Interviewer: What is the target, and where does the binder sit?

Designer: It is bacterial 2-amino-4-hydroxy-6-hydroxymethyldihydropteridine diphosphokinase, an enzyme of folate synthesis. A 64-residue minibinder lays two helices against a largely helical patch of it. All structures and changes in binding here are computed predictions, unconfirmed by experiment.

Interviewer: The target sequence is MARIYISLGSNINKHENLSKGLSALRYYFGALEHSSVFESEAVGFNGSNFYNSVAGVDTDMTLHQVCALLKQIERDHGRTPADKKFSPRTLDLDLLFYDDVICDTPAQLPRDEITKNAFVLWPLFEIAPDFYHPIAQATIAELWQGYDKSQQKLWKVAFE

The starting binder is QRRRRSEADMTPGERLLERLRRQLRRAFIAKIEHPEDSEAYERHSAERSEIFEAAEAIDRAERQ

The predicted pose of the binder on its target:
Amino acid sequence: MARIYISLGSNINKHENLSKGLSALRYYFGALEHSSVFESEAVGFNGSNFYNSVAGVDTDMTLHQVCALLKQIERDHGRTPADKKFSPRTLDLDLLFYDDVICDTPAQLPRDEITKNAFVLWPLFEIAPDFYHPIAQATIAELWQGYDKSQQKLWKVAFE
Amino acid sequence: QRRRRSEADMTPGERLLERLRRQLRRAFIAKIEHPEDSEAYERHSAERSEIFEAAEAIDRAERQ
Repeated sequence: MARIYISLGSNINKHENLSKGLSALRYYFGALEHSSVFESEAVGFNGSNFYNSVAGVDTDMTLHQVCALLKQIERDHGRTPADKKFSPRTLDLDLLFYDDVICDTPAQLPRDEITKNAFVLWPLFEIAPDFYHPIAQATIAELWQGYDKSQQKLWKVAFE
Repeated sequence: QRRRRSEADMTPGERLLERLRRQLRRAFIAKIEHPEDSEAYERHSAERSEIFEAAEAIDRAERQ
């Protein structure tokens, strides 16, 4: 069994697409721990606000199988390579951790957004404060305590 | 607590979803291991539809 954490994000039909993403994850992994849903302003382009959440689960799937699955679920929700080069995403699913694995392939682990983006770090802190980041050599709680919270504006939203 | 004690403690709907989840995972793994096999692709698609429909039916029944 490996402990994994997955970031979910959407800025198009975001309630519906995030809800479908959570359901798809439950269908493949079973019961999940999941954070509150957070809303944030789009960065880098004029777009709708994002919803973000983090899910955690134990799995007997391999790292390769998990990465392939997340890509499959994204494709099922309208993400294709042939779409417009900078089209808004309906559902983003990003692997944050696979146990304490450090690698660049099949995914960058731990994902570098964990320490950079509050819309990943805050939801992750909510469900996994004691989880250890093997590169930063700190718990998620320690990373959140040291994070400059003025960098990004986000807030919890009612979801469901 | 953190997991069910046995399948006997689950509702019929919960048992169905757990069985379909296992079938769905197996079908997905077979698809990625045999990317040229159209039958594996079709089986994965069918299992995905089945668990979605079962979950929707259970949800409707619970609302009555």

What do L17F and A55L do to that binder?

Designer: The mutant ranks far higher and becomes the template for further substitutions. Binder Phe17 reaches target Tyr27, whereas leucine had no stable contact, and Leu55 replaces alanine against the same ring. Covering it more fully probably helps, though neither substitution can be credited alone.

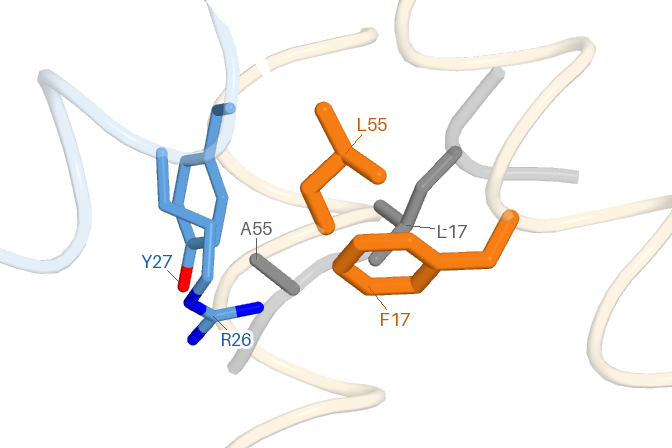
A55L and L17F near target Arg26 and Tyr27, with the old binder overlaid on the new pose, old side chains gray, new ones orange and target residues blue. Here and below, any dashes link polar atoms that lie close in one sampled model; the text goes by what most predictions agree on, which may be fewer bonds.

Interviewer: What about I32V with L55E?

Designer: Predicted affinity decreases, so the template stays. Binder position 32 shifts from target Gln65 to Ala68. Glu55 hydrogen-bonds to target Tyr27, but partly burying a charge may cost more than that bond returns.

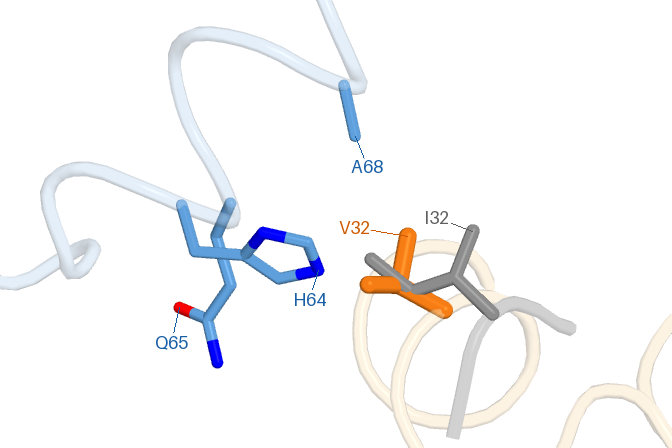
I32V beside target His64, Gln65 and Ala68.

Interviewer: And K31Y with L55Y?

Designer: This mutant ranks lower. Binder position 31 gives up its hydrogen bond to target Gln72. Tyr55 lies against target Arg26 and Tyr27, while binder Phe17 loses Tyr27 and Arg21 loses its bonds to the target backbone, suggesting crowding.

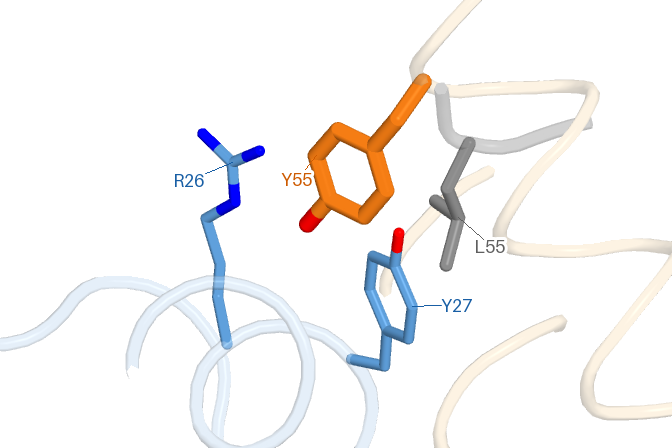
L55Y near target Arg26 and Tyr27, with the old binder overlaid on the new pose.

Interviewer: How do I29V and L55S fare?

Designer: They bring a large predicted loss. In the template, Ile29 meets target Gln65 and Leu55 meets target Tyr27. The mutant cannot be placed reliably, so blaming lost nonpolar cover is only a guess.

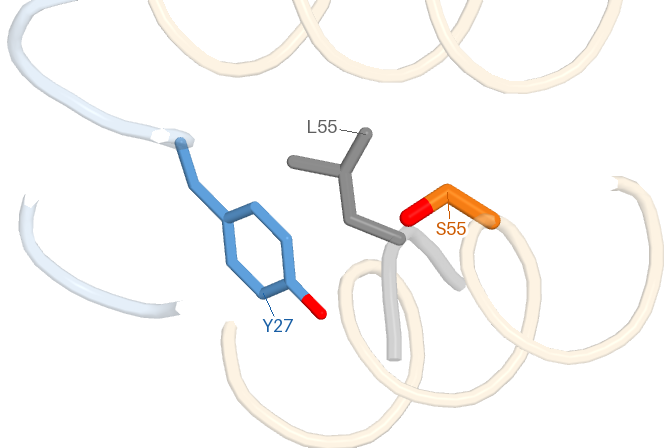
L55S near target Tyr27, with the mutant overlaid on the template's pose.

Interviewer: What happens with F17L and R21M?

Designer: Computed binding goes down sharply. Binder Leu17 no longer holds target Tyr27. Met21 still touches that ring, but cannot donate arginine's hydrogen bonds to the backbone of target Arg26 and Tyr27. Either loss could matter.

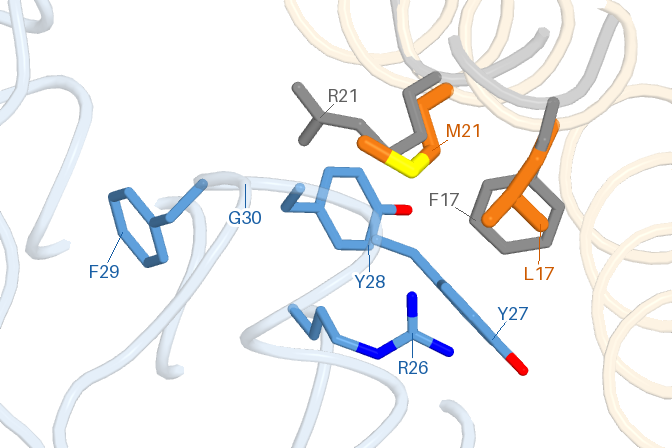
R21M and F17L along target Arg26 through Gly30.

Interviewer: And Q1R with R48E?

Designer: Predicted affinity increases, and this becomes the template. Binder Arg1 only grazes target Glu33. Position 48 gives up a salt bridge with target Asp76, but glutamate keeps the hydrogen bond to target Tyr28, rests against that residue and adds a bond to target Gln72. A shorter hydrogen-bond acceptor may fit better here, though the pairing leaves the credit open.

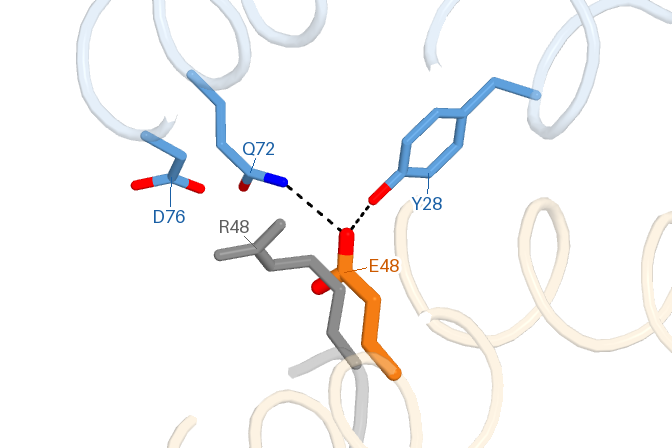
R48E among target Tyr28, Gln72 and Asp76.

Interviewer: What of R1Q with I29V?

Designer: The ranking hardly moves, and the template stays. Binder Val29 touches target Gln65 as isoleucine did, and the faint contact at position 1 disappears. Since undoing Q1R seems to cost little, R48E probably supplied the earlier gain.

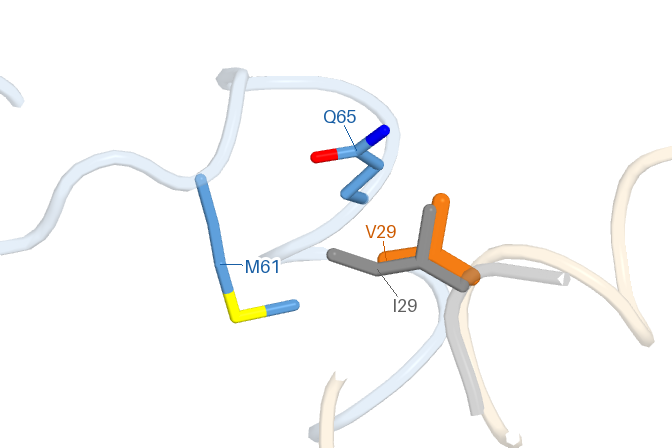
I29V beside target Met61 and Gln65.

Interviewer: What follows from F17D and F28W?

Designer: The mutant is much less likely to bind, by the model. Binder Asp17 abandons target Tyr27. Trp28 keeps phenylalanine's neighbours, adds target Gln65 and hydrogen-bonds to target Gln72, but binder Glu48 loses its own bond there. Exposing Tyr27, accommodating a bulkier ring, or both may be responsible.

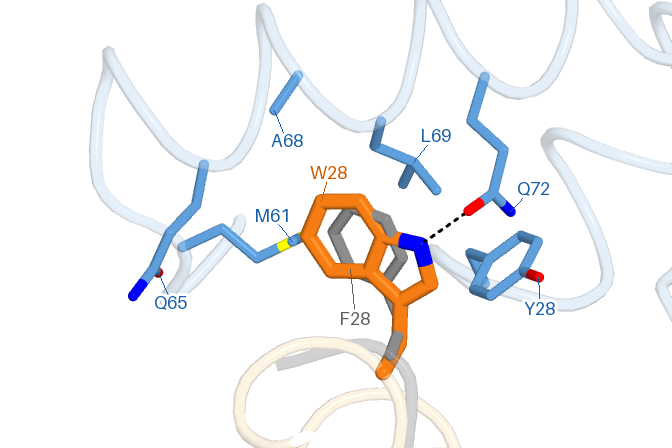
F28W among target Tyr28, Met61, Gln65, Ala68, Leu69 and Gln72.

Interviewer: And F17W with R25V?

Designer: Computed binding is about level. Binder Trp17 keeps an aromatic ring on target Tyr27 and also reaches target Arg26. Val25 trades arginine's salt bridge with target Asp60 and contact with Met61 for contact with target Tyr28. The bridge may be dispensable, or the substitutions may offset each other.

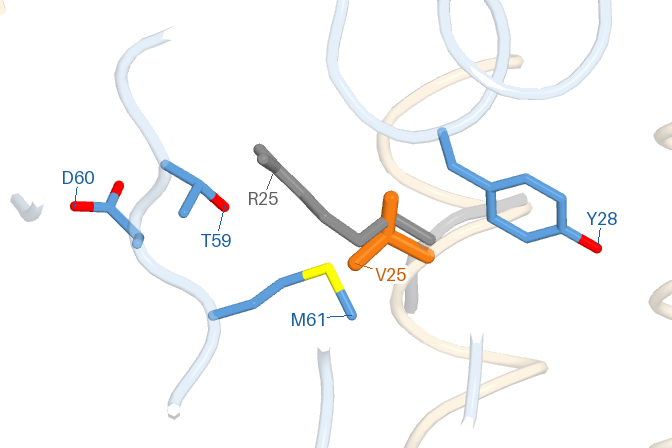
R25V near target Tyr28, Asp60 and Met61.

Interviewer: How about R25A with I32L?

Designer: There is no clear predicted gain or loss. Binder Ala25 drops the salt bridge and only brushes the target, while Leu32 keeps target Gln65 and adds Ala68. Salt bridges exposed to water often contribute little, which may apply here.

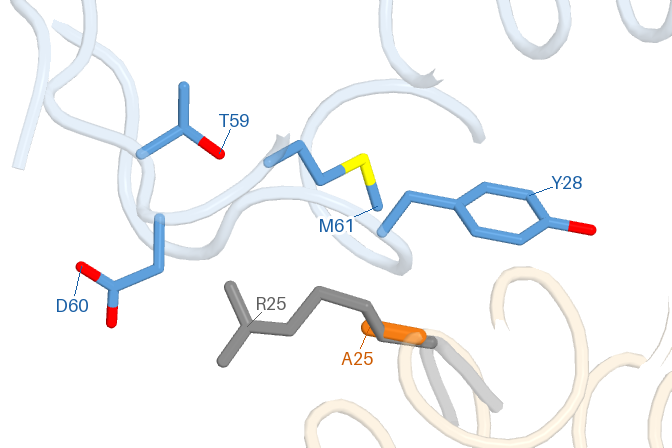
R25A near target Tyr28, Asp60 and Met61.

Interviewer: What do R1H and R25W give?

Designer: Much the same ranking. Binder position 1 moves its glancing contact from target Glu33 to Asp58. Trp25 stays against target Met61 without the salt bridge, so this position appears to have room for bulk.

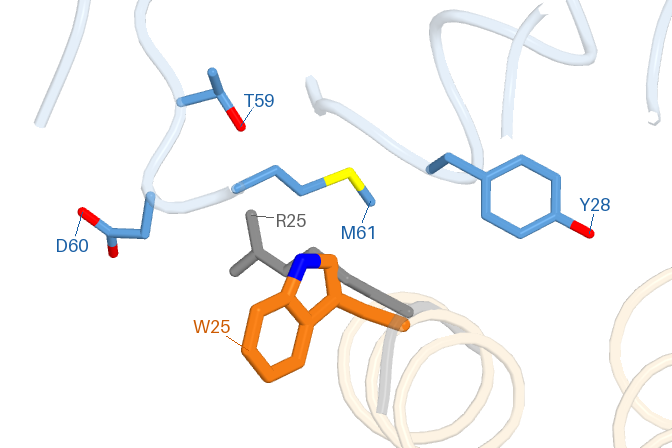
R25W near target Tyr28, Asp60 and Met61.

Interviewer: And R21S with R25Y?

Designer: Predicted affinity holds steady. Binder Ser21 replaces arginine's contacts on target Tyr27 and Gly30 with a hydrogen bond to the Tyr27 backbone. Tyr25 loses the salt bridge but touches target Met61 and bonds to its backbone. These hydroxyl groups may make up for the arginines.

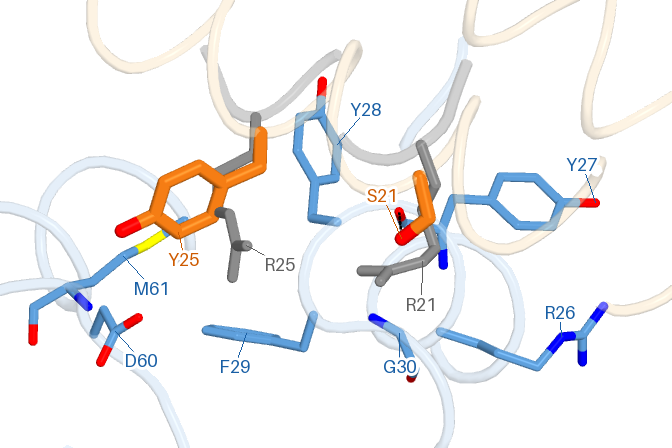
R21S and R25Y near target Tyr27, Gly30, Asp60 and Met61.

Interviewer: Where do L24Y and F52M land?

Designer: They rank lower than the template. Binder Tyr24 retains leucine's contacts with target Tyr27 and Tyr28, adding a hydrogen bond to the latter. Met52, however, loses phenylalanine's hold on both tyrosines and target Ala24. A flexible chain may be a poor replacement for that broad ring.

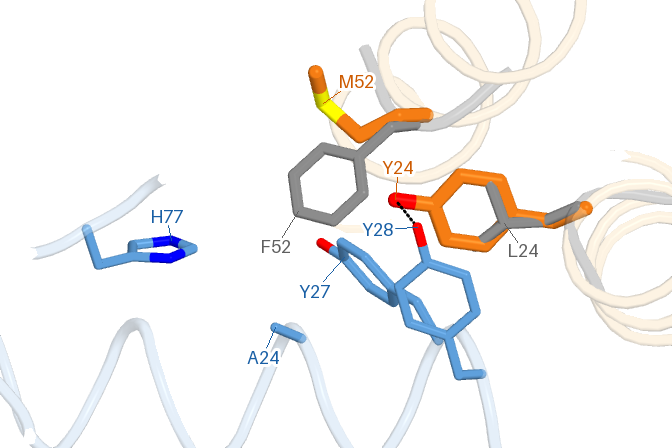
L24Y and F52M near target Ala24, Tyr27, Tyr28 and His77.

Interviewer: What about R4A with I32V?

Designer: Computed binding is essentially unchanged. Binder position 4 has no lasting contact either way, and Val32 lets go of target Gln65 at little apparent cost. That points to L55E as the likelier cause of the loss when it accompanied I32V.

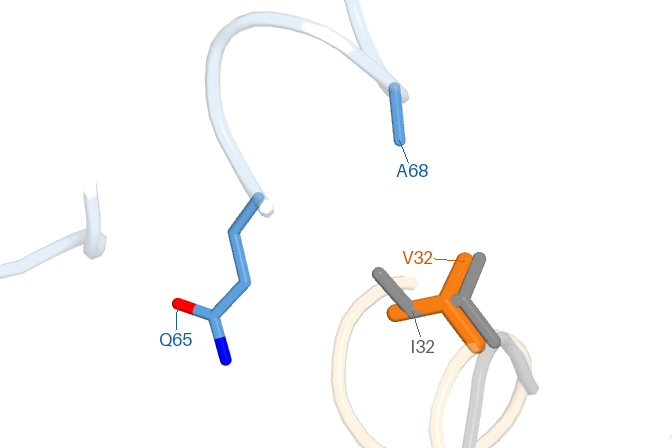
I32V beside target Gln65 and Ala68.

Interviewer: And R21M with L55F?

Designer: Predicted affinity decreases steeply. In the template, Arg21 and Leu55 both lie against target Tyr27, but the mutant's placement is too uncertain for contacts to explain the result. Both mutants containing R21M fall far, though neither isolates it.

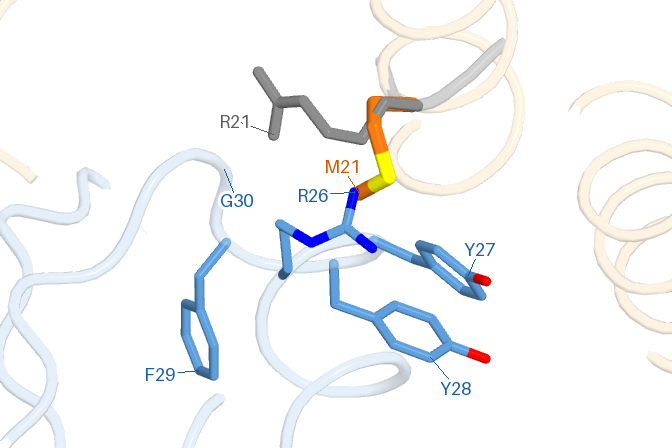
R21M along target Arg26 through Gly30, with the mutant overlaid on the template's pose.

Interviewer: How do F28I and F52H do?

Designer: The mutant ranks far lower. Binder Ile28 keeps target Tyr28 and Leu69 but loses Met61, Ala68 and Gln72. The more polar His52 keeps both target tyrosines but loses Ala24, and binder Glu48 no longer bonds to Gln72. Both replacements probably cover the surface less well than phenylalanine.

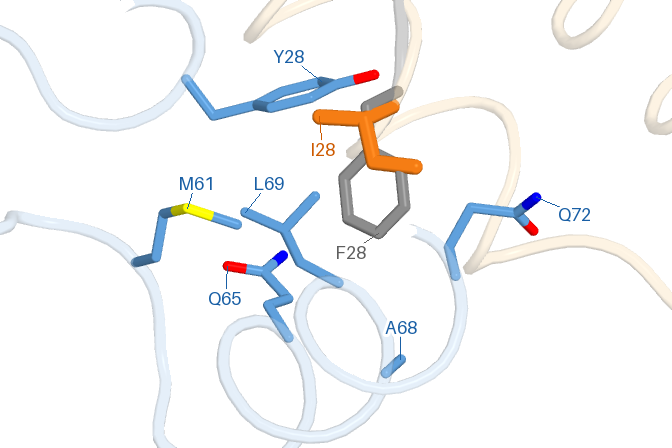
F28I among target Tyr28, Met61, Ala68, Leu69 and Gln72.

Interviewer: What comes of L16R with I29L?

Designer: The mutant is about as likely to bind, by the model. Binder position 16 makes no stable contact before or after, and Leu29 meets target Gln65 as isoleucine did. The exact branching there seems unimportant.

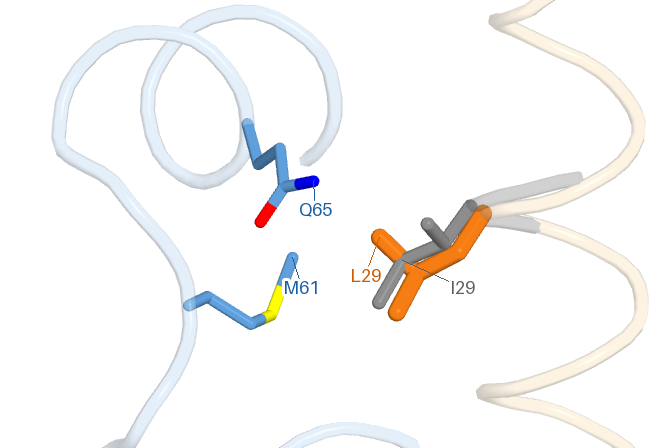
I29L beside target Met61 and Gln65.

Interviewer: And R25A with K31T?

Designer: It ranks about level, so the template stays. Binder Ala25 loses the salt bridge to target Asp60, and Thr31 loses lysine's hydrogen bond to target Gln72. Neither link looks essential, which suggests that the earlier loss with K31Y and L55Y owed more to added bulk.

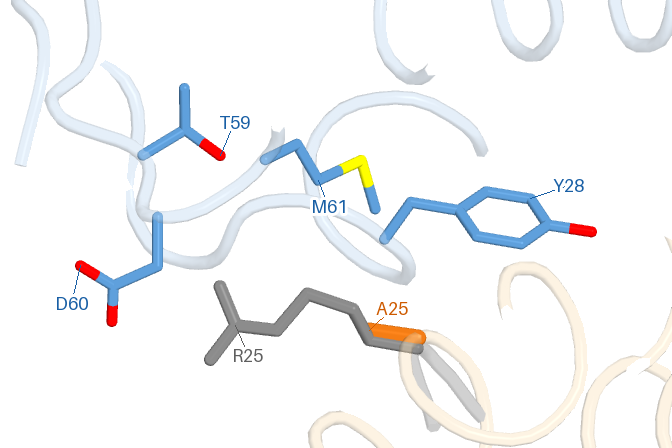
R25A beside target Tyr28, Asp60 and Met61.

Interviewer: Which design is best overall?

Designer: The template carrying Q1R, L17F, R48E and A55L. It ranks far higher than the start, and its interface is predicted with confidence.

Its sequence is RRRRRSEADMTPGERLFERLRRQLRRAFIAKIEHPEDSEAYERHSAEESEIFEALEAIDRAERQ

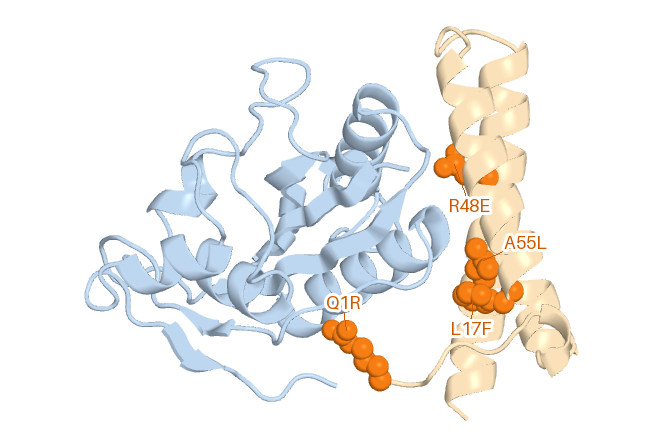
The final complex, with the target pale blue, the binder pale orange and side chains that differ from the start as orange spheres.

Interviewer: What does this target want from a binder?

Designer: The predictions favor nonpolar cover over target Tyr27 and Tyr28. On the binder, that means an aromatic ring at 17, leucines at 24 and 55, and phenylalanine at 52. They also favor binder Phe28, spanning target Tyr28, Met61, Ala68, Leu69 and Gln72, and binder Glu48, accepting hydrogen bonds from Tyr28 and Gln72. Position 21 seems to suit a side chain capable of hydrogen bonding, such as arginine or serine.

Binder position 25 accepts widely varied side chains, while 29 and 32 tolerate similar aliphatic ones. Because substitutions came in pairs, the warnings are less certain individually, but the predictions argue against removing the phenyl rings at 28 or 52, enlarging 28, making 17 nonaromatic, placing methionine at 21, or making 55 charged, small and polar, or aromatic.